# Antibody variants against bacterial ribosomal protein uS17

The target is the bacterial small ribosomal subunit protein uS17: MSLKIFKGKIVSDKMIKTVVVSIEMPKRHPLYGKVMKNTRRFKARNEIDAKLGDLVKIQSTRPYSKEVSFKVIEIINEGKKK

The starting antibody Fv is: VH: QVQLQESGPGLVKPSETLSLTCTVSGFDLEGGFTHWVRQAPGKGLEWLGVILGREKPDYNTPFTSRLTISVDTSKNQFSLKLSSVTAADTAVYYCARDSKDDEIHWGQGTLVTVSS VL: EIVLTQSPDFQSVTPKEKVTITCRASQSVRYNLHWYQQKPDQSPKLLIKHVHELASGIPSRFSGSGSGTDFTLTINSLEAEDAATYYCQQLKYLPWTFGQGTKLEIK

Computed backbone of the complex, before any changes:
């Protein structure tokens, strides 16, 4: 079982037990061979009470649903409370 | 090996805008957070803010009205602008990157002096 | 915001001796505490991550301990190259905050 871990920021927490996490992913430019970075947003199961604005680690997992294939495994930095 | 390099003018006049760039190079294929930190001469370290890619940055509260952090992902460059500077903004400015290895990599820093 | 208070502010130390520096947080940061070494005109260098973990390339004479609010950096058998200013940093909460620093000089 190959598990991938990403660092990202919770940019939405409006869903029950699910957060939207933005992560920075490397992308190789097809014409120039230069590595570039893009942000991508993924839904992740949140069972550790991470909150909007938190910096987190997420881990790939078997899908909880069609759209949710990550889980939050660690809060790196807590963000400001609203 | 991840390397960070700050650049910008070393002298800025009061009331003007301080503008710096941090260029990330080497093989940082797994992204992370880019932070800006400053250190006034003979003083401690002060966190300014953080950015993840093109997401909205988070700023330290005293700087929210004067500070802009942004990114040019095509150049792998992060920018800092601090408006309405005074002598109190004289400091060495660092960028730092929190990468996948849970280590924080710091640039060499660049001194910015605010003087008439 | 989390205040980190280091002790002592300054220490003059004989080579080969053991040095202990403390960092106290105003509230719990659990294990989210790093230690840095900074020499004049240089950037901070990460020594210890997450309280106890040596950063890459750091000699084993450096060690860390503690949890929650009370943390300690220890240098066993001080060497001349260890003269520097040392900072603790918490990263459980934004903003990042740093201790005021501890300057070590060699006698």
């Amino acid at each position: 079982m190959s598990l991938k871990i990403f660092k990202g920021k919770i940019v939405s927490d409006k869903m029950i037990k699910t957060v939207v996490v933005s992560i920075e992913m490397p992308k190789r430019h097809p014409l120039y061979g230069k590595v570039m970075k893009n942000t991508r947003r993924f839904k992740a199961r949140n069972e550790i009470d991470a909150k909007l604005g938190d910096l987190v680690k997420i881990q790939s997992t078997r899908p909880y649903s069609k759209e949710v294939s990550f889980k939050v495994i660690e809060i790196i930095n807590e963000g400001k409370k609203k | 090996q991840v390397q960070l390099q700050e650049s910008g003018p070393g002298l800025v006049k009061p009331s003007e805008t301080l503008s710096l760039t941090c260029t990330v190079s080497g093989f940082d294929l797994e992204g992370g957070f880019t932070h800006w930190v400053r250190q006034a001469p003979g003083k401690g370290l002060e966190w300014l803010g953080v950015i993840l890619g093109r997401e909205k940055p988070d700023y330290n509260t005293p700087f929210t009205s004067r500070l802009t952090i942004s990114v040019d992902t095509s150049k792998n460059q992060f920018s800092l602008k601090l408006s309405s500077v005074t002598a109190a903004d004289t400091a060495v400015y660092y960028c730092a990157r929190d990468s996948k290895d849970d280590e924080i990599h710091w640039g060499q820093g660049t001194l910015v002096t605010v003087s008439s | 915001e989390i205040v980190l208070t280091q002790s002592p502010d300054f220490q003059s130390v004989t080579p080969k001796e053991k040095v202990t520096i403390t960092c106290r947080a105003s509230q719990s940061v659990r294990y989210n505490l790093h230690w840095y070494q900074q020499k004049p005109d240089q950037s901070p260098k990460l020594l210890i991550k997450h309280v106890h973990e040596l950063a890459s390339g750091i000699p084993s004479r450096f060690s860390g301990s503690g949890s929650g609010t009370d943390f300690t950096l220890t240098i066993n058998s001080l060497e001349a190259e260890d003269a520097a200013t040392y900072y603790c940093q918490q990263l459980k909460y934004l903003p990042w905050t740093f201790g005021q620093g501890t300057k070590l000089e060699i006698k």

All structures and binding outcomes here are computed predictions, not measurements.

## The light-chain edge and neighbouring heavy-chain loops

The first variant is H:G31->N + L:Y93->M (H: and L: mark the antibody chains, target residues have no prefix, and each chain is numbered sequentially). H:G31 grazes E24 and K37, while L:Y93 rests against E78. With these mutations, the binder likely ranks far below its parent, the best design so far. No reliable pose emerges. Asparagine may not fit where glycine sits, but either mutation could be responsible, and neither is kept.

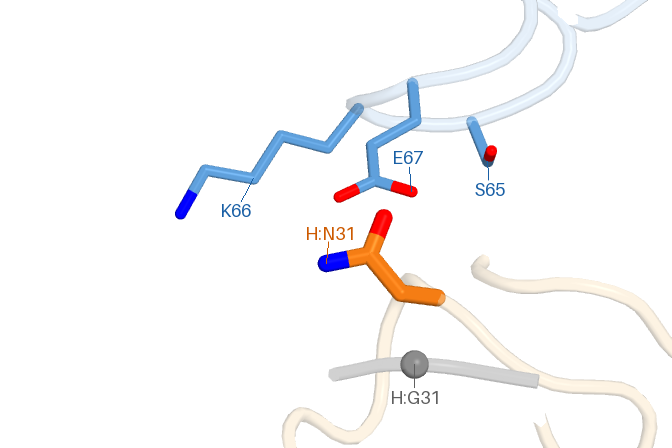
H:G31->N near S65, K66 and E67, with the parent overlaid on the variant's pose, the old side chain gray, the new one orange and target residues blue. These views use one predicted model apiece and draw its polar contacts as dashes; the discussion ignores those that don't recur across predictions.

In H:S99->D + L:L94->Y, the original serine hydrogen-bonds through its backbone to K7, and the leucine lies against L55 and N77 while pairing backbones with E78. The combination is predicted to weaken binding severely, leaving the placement uncertain. Tyrosine may be too bulky to preserve that backbone pairing, although the aspartate could also contribute.

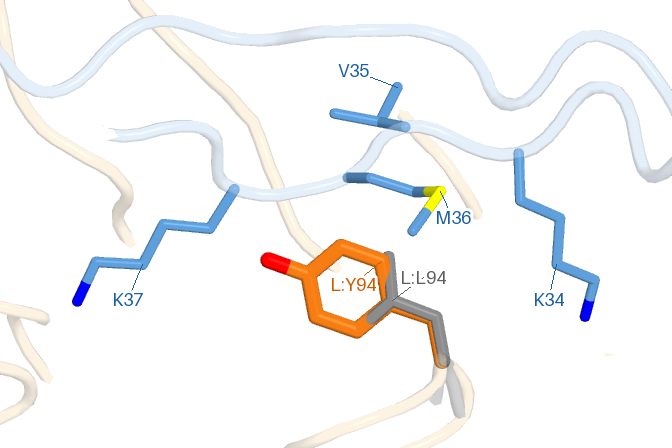
L:L94->Y with K34, V35, M36 and K37, the parent overlaid on the variant's pose.

Next is H:D58->E + H:K100->Q. H:D58 forms a salt bridge with K9, and H:K100 only brushes K7. In the model, these mutations make the binder stickier toward the target, and this variant becomes the parent. H:E58 keeps the salt bridge and also packs against K9, H:Q100 hydrogen-bonds to the I5 backbone, and the H:E30 backbone gains a bond to K37. Replacing a positive charge near K7 with a neutral amide plausibly helps, but so might the longer acid.

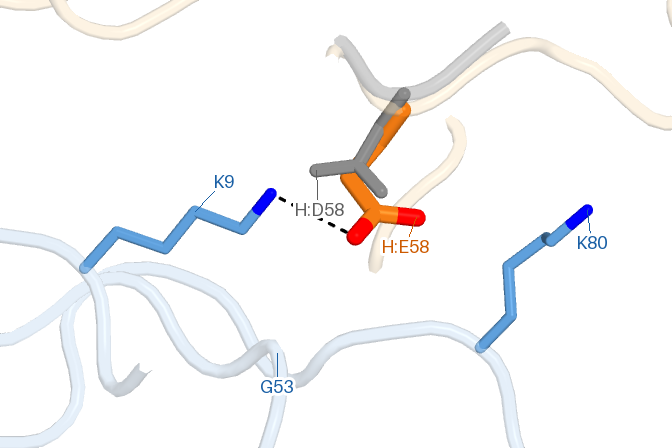
H:D58->E with target residues K9, G53 and K80.

H:R54->G + H:D102->S alters an arginine whose backbone bonds to T39 and an aspartate that bridges K7 and K57. If these mutations were made, binding would probably be compromised, so the parent stays. Both new residues make only glancing contact with those partners, and the bond from H:E30 to K37 disappears. Losing an acid between lysines is a likely cost, though glycine may also loosen CDR-H2.

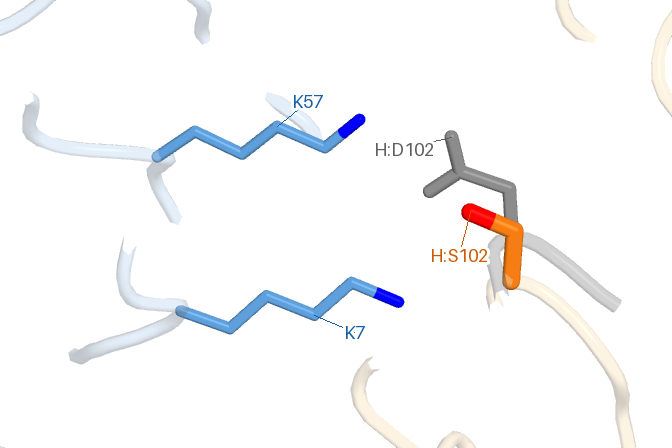
H:D102->S with K7 and K57.

## The strand face around G8 and S22

H:L52->S + H:E55->M changes two CDR-H2 residues. H:L52 covers G8, K9 and S22. H:E55 lies against V11, S22 and T39, hydrogen-bonds to S22 and forms a salt bridge with R41. With this pair, the binder likely falls far below the parent, and it has no dependable pose. Serine offers little nonpolar surface and methionine has no charge to pair with R41, so both could hurt.

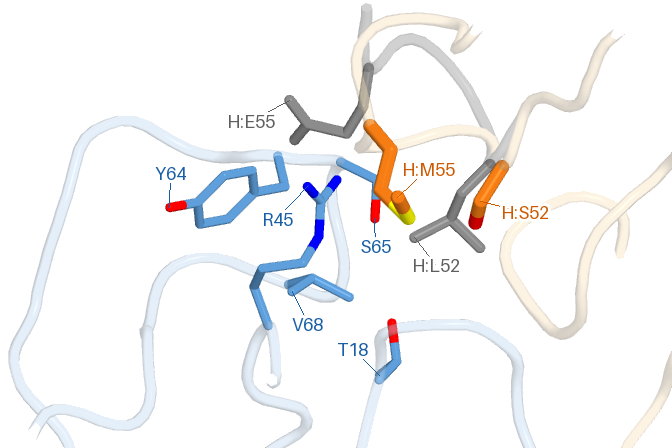
H:L52->S + H:E55->M with T18, R45, Y64, S65 and V68, the parent overlaid on the variant's pose.

In H:F33->L + L:L91->A, the parent's phenylalanine sits against K7, G8 and L55, and L:L91 bonds to N77 through its backbone. The pair is predicted to weaken binding greatly, and the complex cannot be modelled with confidence. Both side chains stay hydrophobic but shrink, which suggests that shape and volume matter at one or both sites.

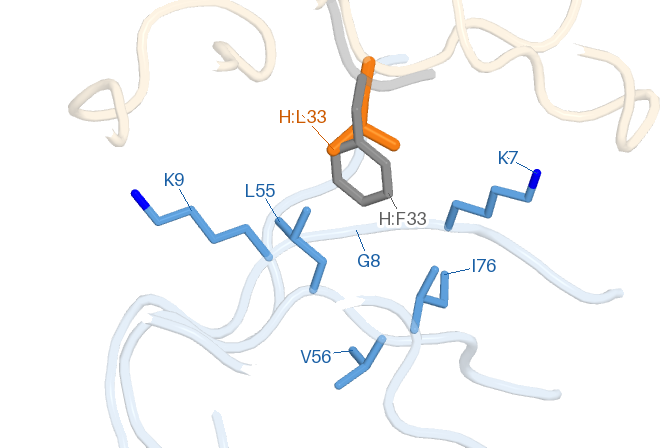
H:F33->L with K7, G8, K9, L55, V56 and I76.

H:F33->D + H:G53->P replaces the same ring along with a glycine that skims E24 and T39. These mutations are expected to leave the binder far less sticky. No convincing pose remains. Aspartate would put a charge against nonpolar L55, while proline could force the CDR-H2 turn into another shape.

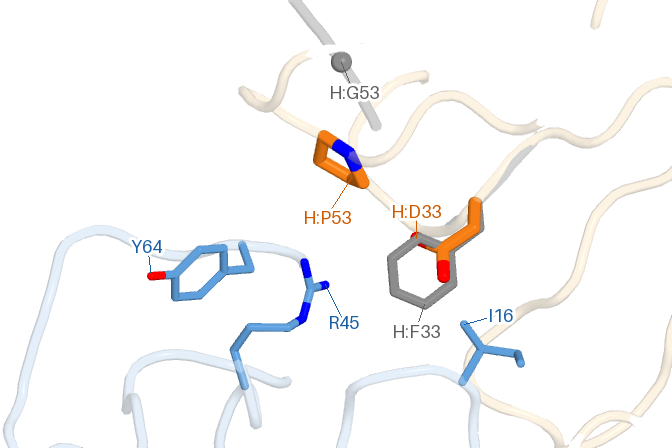
H:F33->D + H:G53->P with I16, R45 and Y64, the parent overlaid on the variant's pose.

H:L52->W changes only the leucine over G8, K9 and S22. Were it made, binding would probably be badly compromised. The model finds no trustworthy arrangement. Because G8 has no side chain, the leucine can approach the strand closely, and an indole probably needs more room than that fit allows.

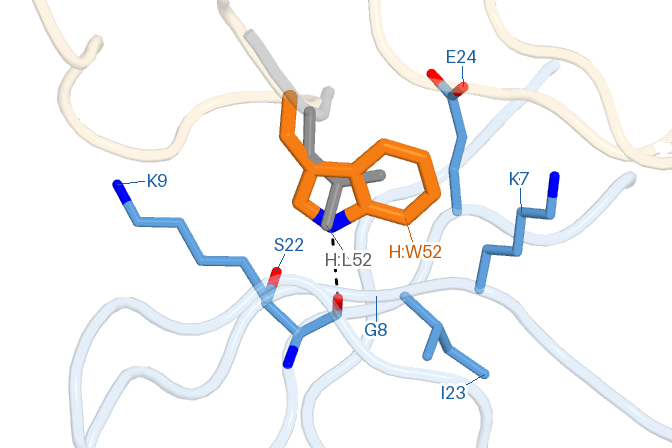
H:L52->W with K7, G8, K9, S22, I23 and E24.

H:F33->Q, also a single mutation, removes the ring that meets K7, G8 and L55. With glutamine here, the binder likely ranks far beneath the parent. Its placement is unreliable, presumably because a flexible, polar amide cannot supply the flat nonpolar surface that suits this patch.

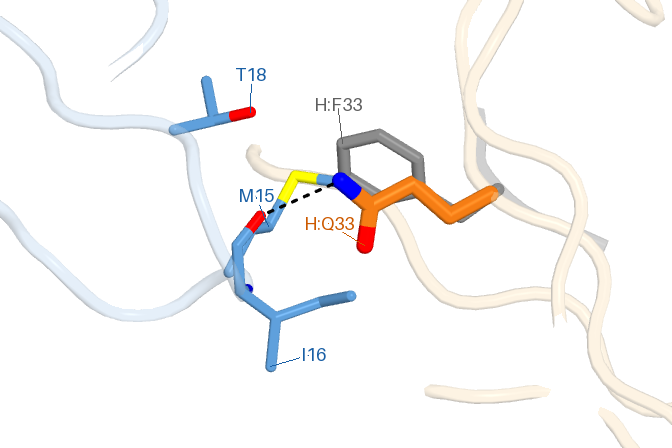
H:F33->Q with M15, I16 and T18, the parent overlaid on the variant's pose.

H:L52->H puts an imidazole in place of the leucine contacting G8, K9 and S22. It is predicted to weaken binding sharply, again without a credible pose. Histidine is much nearer leucine's size than tryptophan is, so the site appears sensitive to polarity or shape as well as bulk.

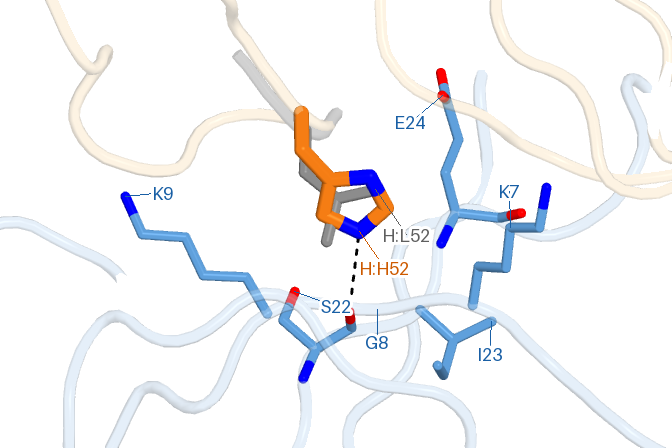
H:L52->H with K7, G8, K9, S22, I23 and E24.

## Contacts around K7, K9 and E78

H:E55->G + H:Q100->P replaces the glutamate that engages S22 and R41 and the glutamine that reaches the I5 backbone. In the prediction, the pair makes the binder much less sticky, with no clear docking position. Neither replacement can make the old side-chain hydrogen bonds, and both may alter loop conformation.

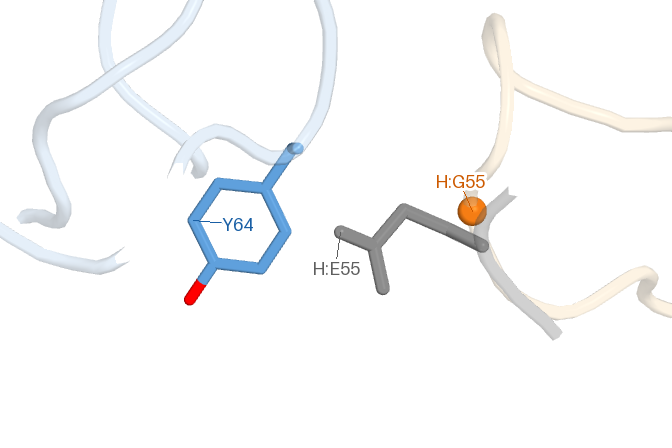
H:E55->G with Y64, the parent overlaid on the variant's pose.

H:E58->W + H:S99->E changes the acid paired with K9 and the serine whose backbone bonds to K7. If both were made, binding would probably suffer heavily. The resulting pose is too uncertain to interpret, but tryptophan cannot keep the salt bridge. Both variants with an acid at H:99 fare poorly despite nearby K7, although each carries another mutation that could explain it.

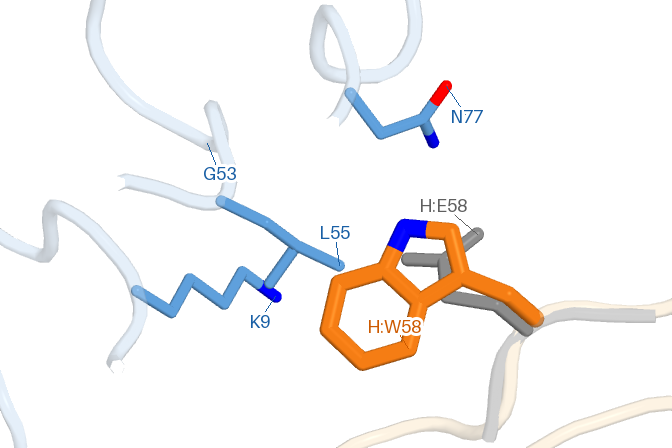
H:E58->W with target residues K9, G53, L55 and N77, the parent overlaid on the variant's pose.

H:E58->D + L:Y93->F restores the shorter acid opposite K9 and removes the hydroxyl from the ring lying on E78. With these mutations, the binder likely ranks above the parent, and both are carried forward alongside H:Q100. H:D58 retains the salt bridge without the extra packing, and L:F93 still rests on E78. These contacts do not explain the gain, but they suggest that glutamate's additional reach is dispensable.

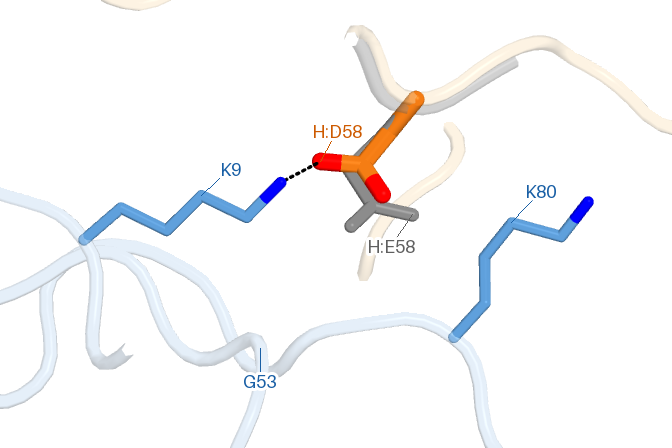
H:E58->D with target residues K9, G53 and K80.

## The heavy-chain loops facing K37 to T39

In H:G31->D + H:L52->N, the glycine lightly touches E24 and K37, and the leucine covers G8, K9 and S22. The pair is predicted to weaken binding drastically and is not kept. The antibody adopts a different pose, with H:D31 packing against K66 and E67 and bonding to their backbone, close to the like charge of E67. H:N52 scarcely reaches R45 and Y64. Loss of the leucine's packing would fit the other H:52 variants, though H:D31 may share the blame.

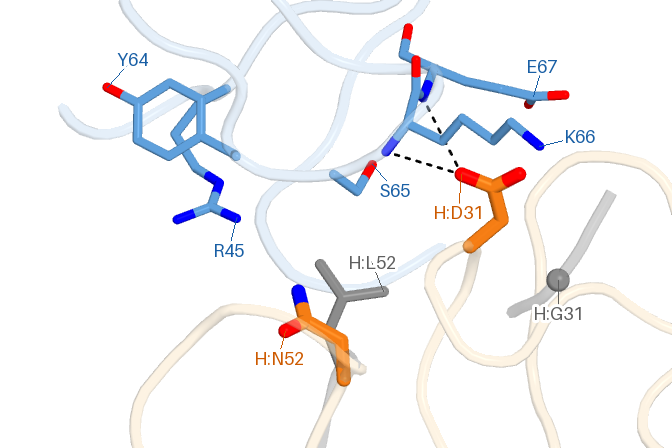
H:G31->D + H:L52->N with R45, Y64, S65, K66 and E67, the parent overlaid on the variant's pose.

H:E30->D + H:Q100->W shortens an acid that now only grazes K37 and replaces the glutamine bonded to the I5 backbone. Together they render the modelled binder far less sticky, and its position is unresolved. Exchanging a bonded amide for a bulky indole seems the larger disturbance, but it is not tested alone.

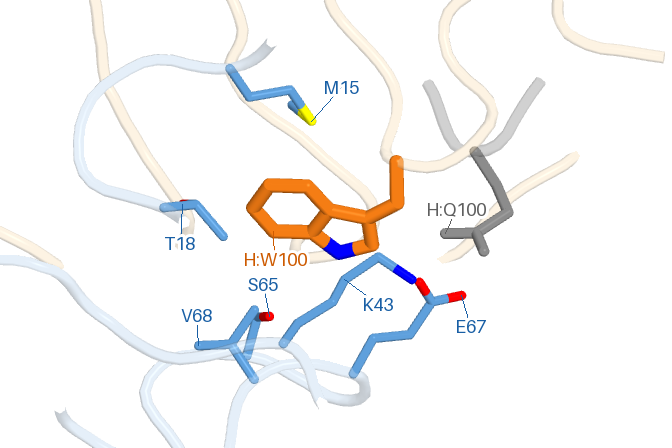
H:Q100->W with M15, T18, K43, S65, E67 and V68, the parent overlaid on the variant's pose.

H:R54->N changes only the arginine whose backbone bonds to T39. If it were made, binding would probably improve, and this mutation is kept. H:N54 bonds to N38 through its backbone and to T39 through its side chain. Nearby, H:L52 gains packing against E24 while H:E55 loses it against V11. A short amide seems well matched to this polar edge, offering a side-chain bond that glycine cannot make and arginine does not.

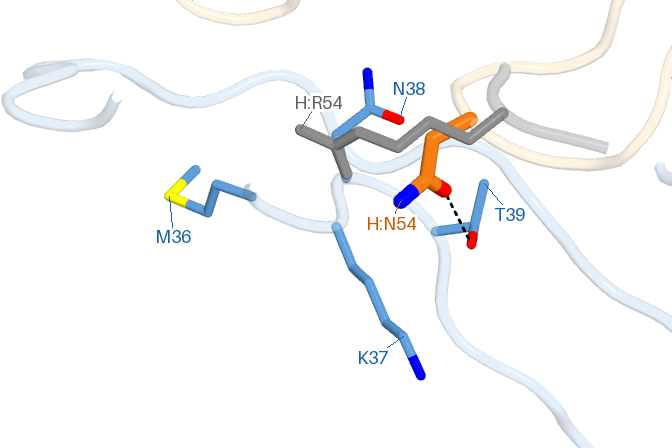
H:R54->N with M36, K37, N38 and T39.

## The whole interface

The best design carries H:R54->N + H:K100->Q + L:Y93->F relative to the start, with H:58 back at aspartate. Its predicted binding ranks far above the starting design's, and its interface is modelled with moderate confidence.

Its sequence is: VH: QVQLQESGPGLVKPSETLSLTCTVSGFDLEGGFTHWVRQAPGKGLEWLGVILGNEKPDYNTPFTSRLTISVDTSKNQFSLKLSSVTAADTAVYYCARDSQDDEIHWGQGTLVTVSS VL: EIVLTQSPDFQSVTPKEKVTITCRASQSVRYNLHWYQQKPDQSPKLLIKHVHELASGIPSRFSGSGSGTDFTLTINSLEAEDAATYYCQQLKFLPWTFGQGTKLEIK

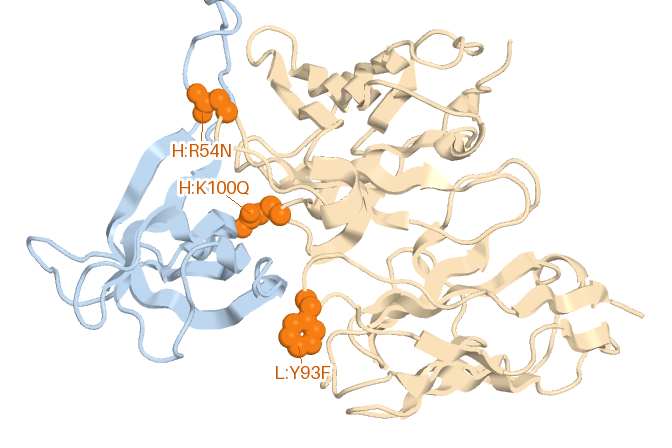
The final complex, with the target pale blue, the binder pale orange and the side chains that differ from the start as orange spheres.

The predictions favor a closely fitted nonpolar centre over G8, with phenylalanine at H:33 and leucine at H:52, both supported by single mutations. Around it, they favor acids facing the target's basic residues: H:E55 at R41, aspartate or glutamate at H:58 opposite K9, and H:D102 at K7 and K57, although that evidence comes from paired mutations. Salt bridges from H:D98 to K7, H:R97 to E24 and L:K92 to E78 are also modelled, but untested.

At the edges, the predictions favor neutral amides that hydrogen-bond, namely asparagine at H:54 and, less certainly, glutamine at H:100. CDR-L3 holds N77 and E78 through its backbone, with an aromatic ring at L:93 and leucine at L:94 providing packing. The clearest things to avoid are polar replacements at H:33 and bulky or polar ones at H:52. Removing the paired acids, adding prolines to these loops, enlarging H:G31 or placing an acid at H:99 also looks risky, though none of those changes is tested alone.